Engineer: The target is a catechol 2,3-dioxygenase-like lactoylglutathione lyase family enzyme from Actinomycetes: MNPQPRFTLAATTLDAPDAHELAQFYQGLLGWPMRKVEPGWVEIAPPDGSPGLSFQTEPLFARPRWPSTRSEQQMMMHLDIEVNDLSSAVEHALALGATVADFQPQDDVRVLFDPAGHPFCLFVRTGPSA

The starting antibody Fv, numbered sequentially along each chain, is: VH: QVQLVQSGAEVKKPGSSVKVSCKASGYTFSNHILSWVRQAPGQGLEYLGYILPIEDLQNYNEKFKGRVTITADKSTSTAYMELSSLRSEDTAVYYCARLLPNTDDEENRAVWGQGTMVTVSS VL: DVVMTQSPLSLPVTLGQPASISCRSSQSLLLNGSNTRLNWFQQRPGQSPRRLIYKASNRDSGVPDRFSGSGSGTDFTLKISRVEAEDVGVYYCMQSIQLRPTFGQGTKLEIK

A model of the two together, with the target as the first chain:
Amino acid sequence: MNPQPRFTLAATTLDAPDAHELAQFYQGLLGWPMRKVEPGWVEIAPPDGSPGLSFQTEPLFARPRWPSTRSEQQMMMHLDIEVNDLSSAVEHALALGATVADFQPQDDVRVLFDPAGHPFCLFVRTGPSA
Amino acid sequence: QVQLVQSGAEVKKPGSSVKVSCKASGYTFSNHILSWVRQAPGQGLEYLGYILPIEDLQNYNEKFKGRVTITADKSTSTAYMELSSLRSEDTAVYYCARLLPNTDDEENRAVWGQGTMVTVSS
Amino acid sequence: DVVMTQSPLSLPVTLGQPASISCRSSQSLLLNGSNTRLNWFQQRPGQSPRRLIYKASNRDSGVPDRFSGSGSGTDFTLKISRVEAEDVGVYYCMQSIQLRPTFGQGTKLEIK
Repeated sequence: MNPQPRFTLAATTLDAPDAHELAQFYQGLLGWPMRKVEPGWVEIAPPDGSPGLSFQTEPLFARPRWPSTRSEQQMMMHLDIEVNDLSSAVEHALALGATVADFQPQDDVRVLFDPAGHPFCLFVRTGPSA
Repeated sequence: QVQLVQSGAEVKKPGSSVKVSCKASGYTFSNHILSWVRQAPGQGLEYLGYILPIEDLQNYNEKFKGRVTITADKSTSTAYMELSSLRSEDTAVYYCARLLPNTDDEENRAVWGQGTMVTVSS
Repeated sequence: DVVMTQSPLSLPVTLGQPASISCRSSQSLLLNGSNTRLNWFQQRPGQSPRRLIYKASNRDSGVPDRFSGSGSGTDFTLKISRVEAEDVGVYYCMQSIQLRPTFGQGTKLEIK
């Protein structure tokens, strides 16, 4: 049998004006310990070893605009974070330095901006079992 | 431009309740924390609580111990503060204010209503 | 709750002279990195409060450059380089590190 290449997603990396500041926000939000802290680079991950988040200082960072426009920096990607209660999760995120986006397209999702301006979504599962 | 316009002055007897309204314009009312603050004559500012209308989420200063109720009507962009079991010590000017903008940028300027005098006297 | 302590509580000044108001917090107001959640408000006689300074040192739009804020951690200062008659009023510091903020007692600035 021919060996096949193996791929494992190690992390998703977010750019920021200051990697340490943004990592502290997501550490507070997700409760994940820091695995590596270097100048301009921080890694956080769940204790169980599943893929985490990395943060990279980008000197030319520009805040993304959402909803998108033709001429401004687009978000490109965003995090979807499931929570157990939307209202308390939003309050917690605000305490950590997030903001609520002006445009909210869905009732069971809240779009927020992290302190660097990345859009992200908090959501609850919908339906009878929620 | 962002504006907060409050209801008029009120004279109340001890033991009654007062409900002050605050109509917002010039911003997305439902998505911002709106605060209530009071100031007794010659005294400093005292925080009562807030509402985040999109979540219908309130947070109250413990000092008021179930006497304060903050609500919002998103369809009219109007917040309300009700204070019950009034005492003479509740005589104050009551303000609504946007103190905690959604962003840390200067563009999210703090805004105060004009204030509503509530006088509690027998 | 975060306790905010101002000094002095009364500040008589001569027109054209500098003024300085101190504010201390019972805990650090640094949220993350350089984001310090300290605000200064001015309340002129008979008016609603107006924000002067956010993030400890940033002037709001339309605030004269004679107003400056400084400090970090738990100790903060509002300075007026040359007091003018229109500066009469009460000045409050306010922490916004928590969603339910708290205010200092206020400093009444008056002309001698």

Analyst: Every structure and outcome here is a computed prediction, unverified by measurement.

Engineer: The first mutant has methionine in place of heavy Asn31 and histidine in place of heavy Leu57. The asparagine touches target Val100 and hydrogen-bonds to the backbone of Ala101 and Asp102, while the leucine rests against target Ser87 and Glu91. Does affinity stay intact?

Analyst: No, predicted affinity drops sharply, and no reliable pose emerges. Methionine's inability to make those hydrogen bonds may matter, but either edit could be responsible.

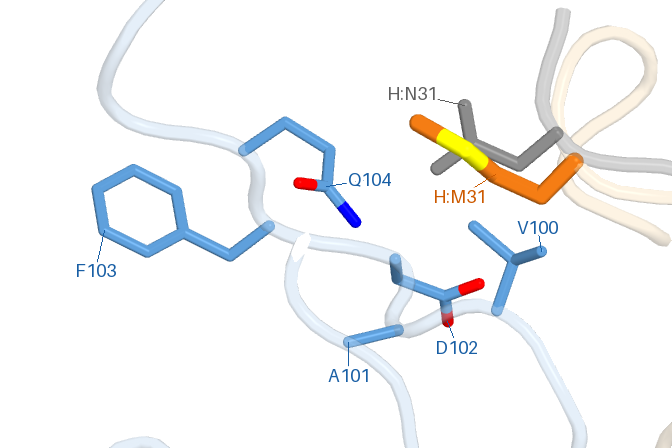
Methionine (orange) in place of heavy Asn31 (gray), with target residues Val100 through Gln104 in blue. The close-ups each come from a single predicted structure, whose polar contacts are dashed; some don't hold up in repeat predictions, and the text doesn't count them.

Engineer: Heavy Glu55 forms a salt bridge with target Arg110, hydrogen-bonds to Ser87 and touches Val90. What would you expect arginine in its place to do to binding?

Analyst: Probably weaken it greatly. The new contacts are uncertain, but reversing the charge likely turns attraction to target Arg110 into repulsion.

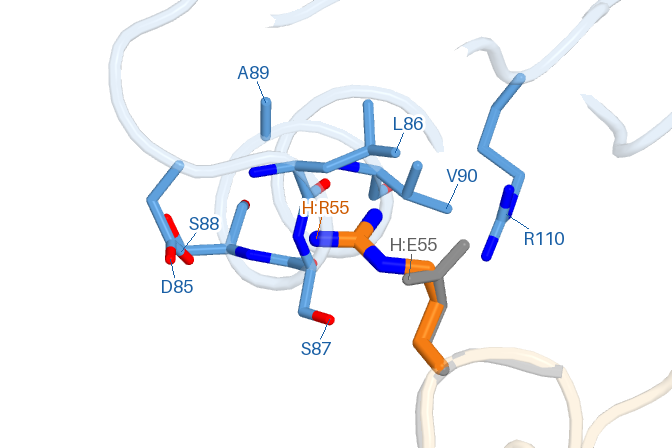
Arginine in place of heavy Glu55, laid onto the baseline pose near target Ser87, Val90 and Arg110.

Engineer: Light Gly33 only grazes target Glu21 and Gln24. What is the expected affinity change with leucine in its place?

Analyst: A decrease is predicted, with no dependable pose. The loop may need glycine's backbone freedom, or lack room for a side chain beside the target helix.

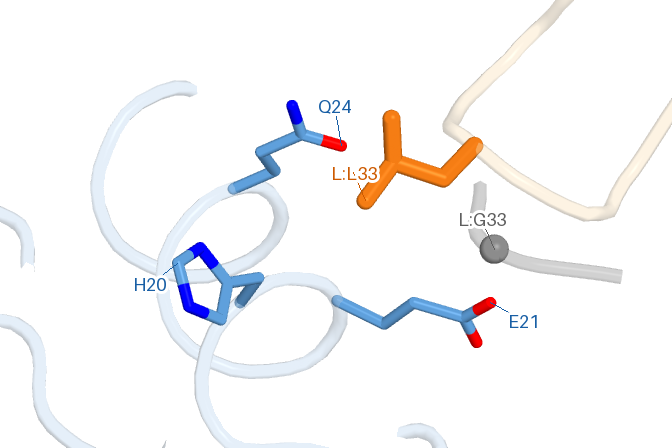
Leucine in place of light Gly33, near target His20, Glu21 and Gln24.

Engineer: Heavy Tyr50 hydrogen-bonds to target Glu91. True or false: glutamate in place of this tyrosine strengthens binding.

Analyst: False; modelled binding gets weaker. The antibody's placement is unclear, but a charged glutamate cannot donate a hydrogen bond to target Glu91, so that link is presumably lost.

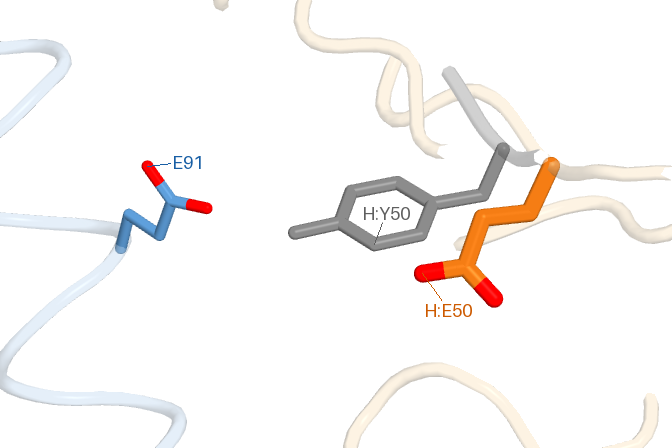
Glutamate in place of heavy Tyr50, with target Glu91.

Engineer: Would asparagine in place of heavy Tyr50, facing that same target Glu91, be a gain or a loss?

Analyst: A large predicted loss, again without a trustworthy pose. Since neutral asparagine also suffers, charge repulsion cannot explain both mutants. Both probably lack the reach and bulk of tyrosine, whose ring holds a hydroxyl out toward the target.

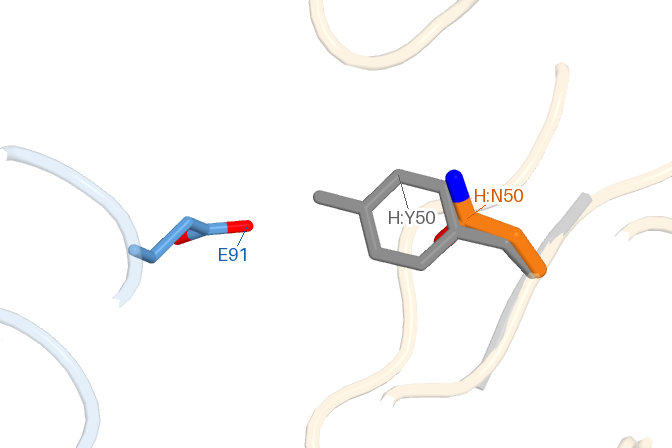
Asparagine in place of heavy Tyr50, laid onto the baseline pose beside target Glu91.

Engineer: Next come threonine in place of heavy Glu55 and valine in place of heavy Leu57. Together, the old residues contact target Ser87, Val90, Glu91 and Arg110. Describe the predicted binding consequence.

Analyst: Decline. No contacts can be assigned confidently. Threonine, like arginine earlier, cannot form the salt bridge to target Arg110, though the shorter valine may also contribute.

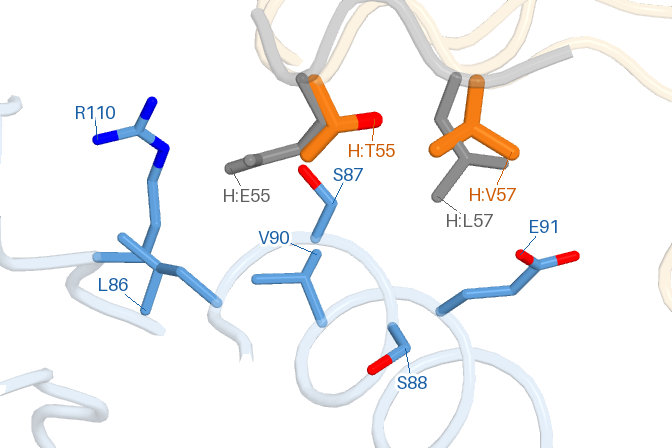
Threonine and valine in place of heavy Glu55 and Leu57, near target Ser87, Val90, Glu91 and Arg110.

Engineer: Light Leu99 lies against Glu91, Leu94 and Ala95 on a target helix. Does tryptophan in its place leave affinity intact?

Analyst: No, computed affinity falls steeply. The mutant has no convincing pose, perhaps because the double ring is too large to fit against the helix.

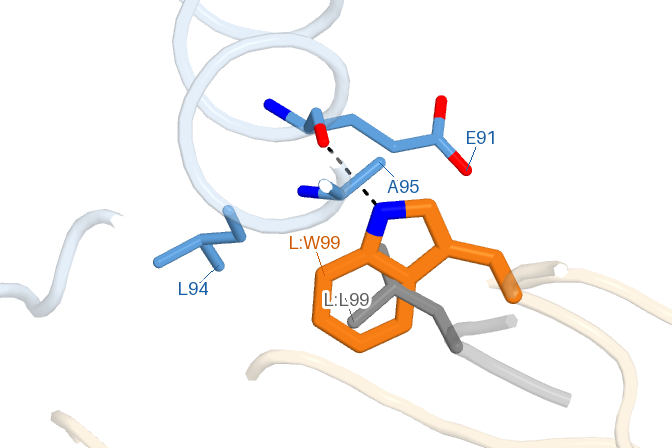
Tryptophan in place of light Leu99, near target Glu91, Leu94 and Ala95.

Engineer: What would you expect from valine in place of light Leu99, at that same helical patch?

Analyst: Probably weaker binding. The pose is uncertain, but valine may fall short of the surface leucine reaches. With larger and smaller hydrophobic residues both losing, fit seems to matter here.

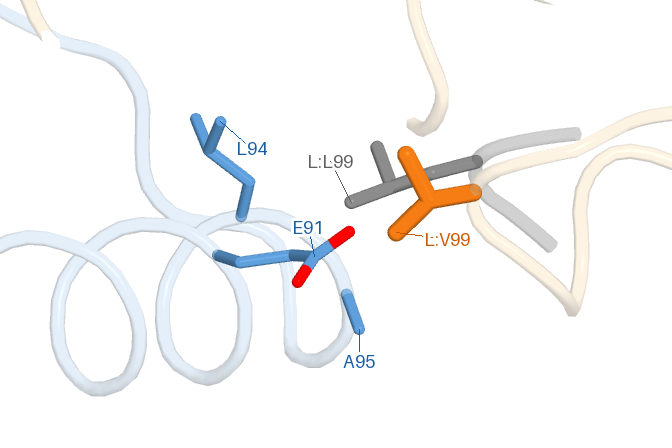
Valine in place of light Leu99, near target Glu91, Leu94 and Ala95.

Engineer: Neither heavy Glu107 nor heavy Arg109, in CDR-H3, touches the target steadily. What affinity change is expected with arginine in place of Glu107 and glutamate in place of Arg109?

Analyst: A predicted increase, so both edits enter the baseline. Neither new residue makes a steady target contact in this mutant, though light Asn32 gains a hydrogen bond to the backbone of target Leu96. The effect may be indirect; the contacts do not clearly explain it or single out either edit.

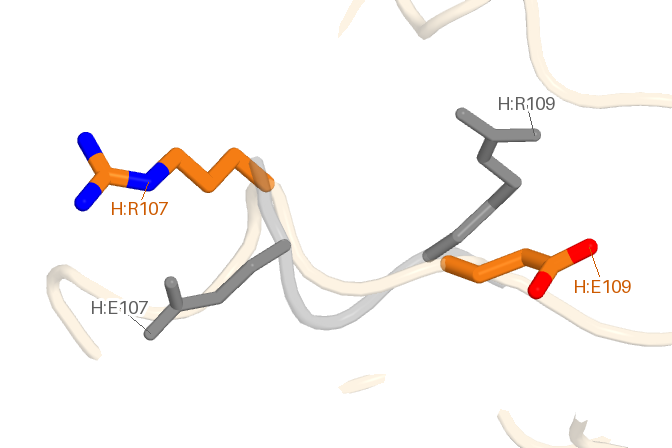
Arginine and glutamate in place of heavy Glu107 and Arg109, with the old binder laid onto the new pose and no target residue close enough to draw.

Engineer: True or false: isoleucine in place of heavy Leu57, which touches target Ser87 and Glu91, strengthens binding.

Analyst: False; predicted binding is essentially unchanged, and the baseline keeps leucine. Isoleucine meets the same residues, probably because its size and hydrophobicity are so similar.

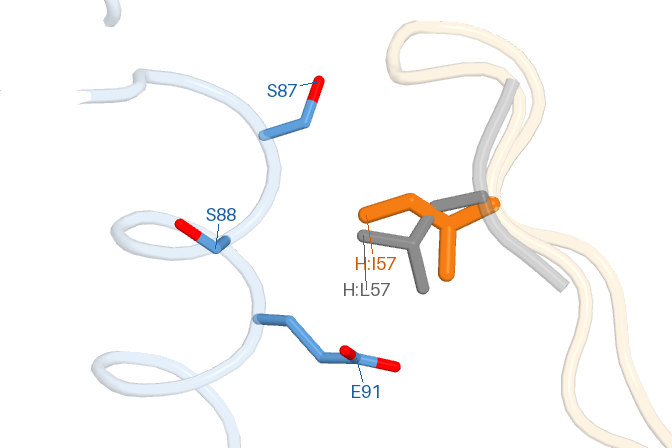
Isoleucine in place of heavy Leu57, near target Ser87, Ser88 and Glu91.

Engineer: Heavy Ile54 leans on target Arg110. Would asparagine in its place be a gain or a loss?

Analyst: A loss in modelled binding. Asparagine hardly reaches that arginine, suggesting that nonpolar bulk covers its long side chain better than a polar amide does.

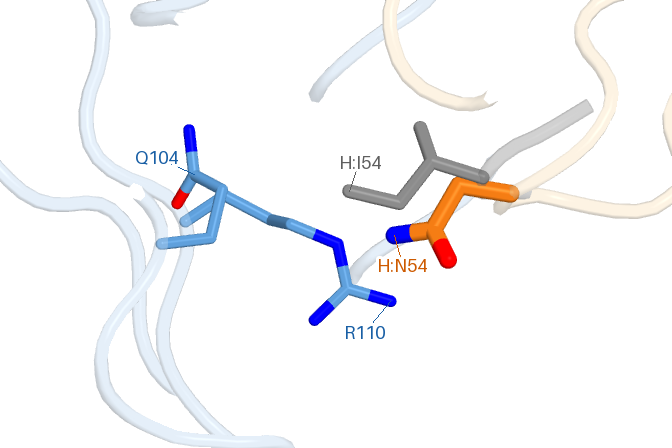
Asparagine in place of heavy Ile54, near target Gln104 and Arg110.

Engineer: Heavy Asp105 just brushes target Arg63. What is the predicted binding consequence of glycine in its place?

Analyst: None. Glycine also brushes that arginine, so the charge probably contributes little. Light Asn32 loses its hydrogen bond to target Leu96 at no evident cost, which argues against that bond explaining the earlier gain. The baseline keeps aspartate.

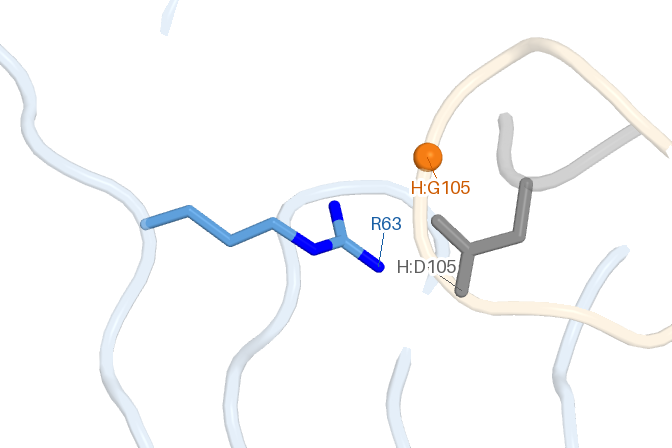
Glycine in place of heavy Asp105, with target Arg63.

Engineer: Now isoleucine in place of heavy Leu57 comes with tyrosine in place of light Leu31. The heavy leucine contacts target Ser87 and Glu91, and the light one target Leu96. Is affinity intact?

Analyst: No, predicted affinity drops. Isoleucine keeps those contacts, but tyrosine shifts to target Gly97 and Pro115, and heavy Thr103 loses contact with target Thr99. Since isoleucine alone is neutral, tyrosine is the likely cause, perhaps by giving up the hydrophobic pairing of two leucines.

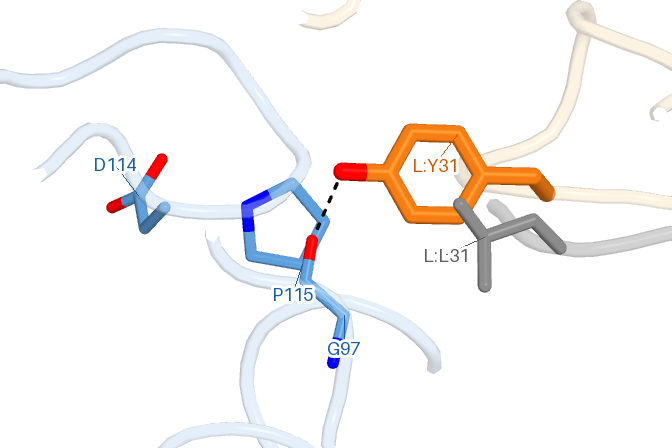
Tyrosine in place of light Leu31, near target Gly97, Asp114 and Pro115, with the old binder laid onto the new pose.

Engineer: Heavy Thr28 sits against Asp102 in a target loop. What would you expect alanine in its place to do to binding?

Analyst: Probably strengthen it, and this edit joins the baseline. Alanine still touches target Asp102, and heavy Asn31 now rests against that residue too, although heavy Thr103 parts from target Thr99. The smaller side chain may let CDR-H1 settle closer.

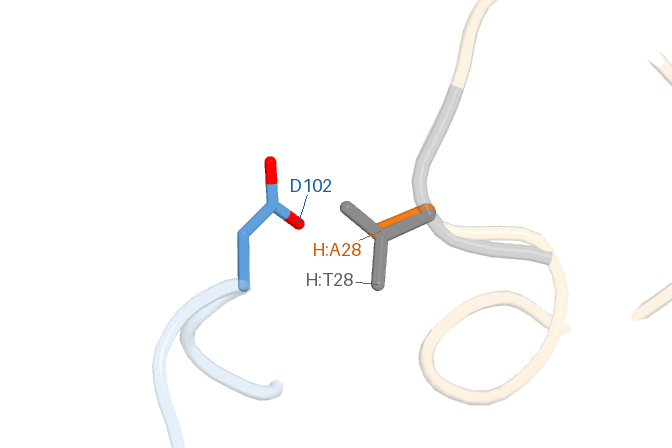
Alanine in place of heavy Thr28, with target Asp102.

Engineer: In this baseline, heavy Arg107 forms a salt bridge with target Asp102, and heavy Leu57 still touches target Ser87 and Glu91. What affinity change is expected with valine in place of Leu57 and glutamate in place of Arg107?

Analyst: A computed decrease. Valine retains only target Glu91, and glutamate has no steady partner. Heavy His32 also loses its hydrogen bond to target Asp102, and heavy Glu106 its salt bridge with target Arg65. Negative charge near target Asp102 may unsettle these loops, but the edits' effects cannot be separated.

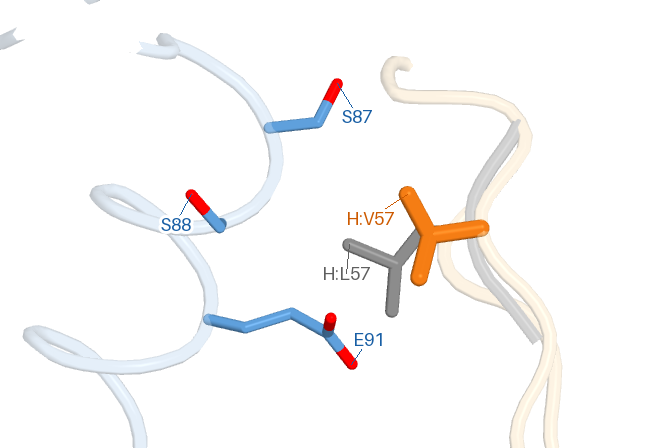
Valine in place of heavy Leu57, near target Ser87, Ser88 and Glu91.

Engineer: Which design is best overall?

Analyst: The one with alanine in place of heavy Thr28, arginine in place of heavy Glu107 and glutamate in place of heavy Arg109. It is predicted to bind far better than the start, with moderate confidence in its interface: VH: QVQLVQSGAEVKKPGSSVKVSCKASGYAFSNHILSWVRQAPGQGLEYLGYILPIEDLQNYNEKFKGRVTITADKSTSTAYMELSSLRSEDTAVYYCARLLPNTDDERNEAVWGQGTMVTVSS VL: DVVMTQSPLSLPVTLGQPASISCRSSQSLLLNGSNTRLNWFQQRPGQSPRRLIYKASNRDSGVPDRFSGSGSGTDFTLKISRVEAEDVGVYYCMQSIQLRPTFGQGTKLEIK

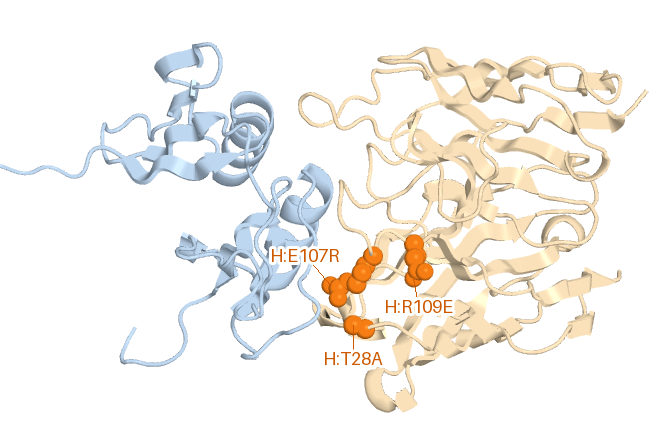
The whole final complex, with the target pale blue, the binder pale orange and the edited side chains as orange spheres.

Engineer: What does this target want from a binder?

Analyst: Around target Arg110 and the neighbouring helix, the predictions favor an acid at heavy 55, nonpolar bulk at heavy 54, leucine or isoleucine at heavy 57, and heavy Tyr50 reaching target Glu91. On the light chain, they favor leucines at 31 and 99, against target Leu96 and Leu94 respectively, and glycine at 33.

Around target Asp102, they favor small alanine at heavy 28. The best design also has hydrogen bonds from heavy Asn31 and His32, and a positive heavy Arg107 accompanied by Glu109, though none of these is tested alone. The predictions argue against reversing the charge at heavy 55, shortening heavy Tyr50, putting a polar amide at heavy 54, resizing light Leu99, or enlarging light Leu31 or Gly33.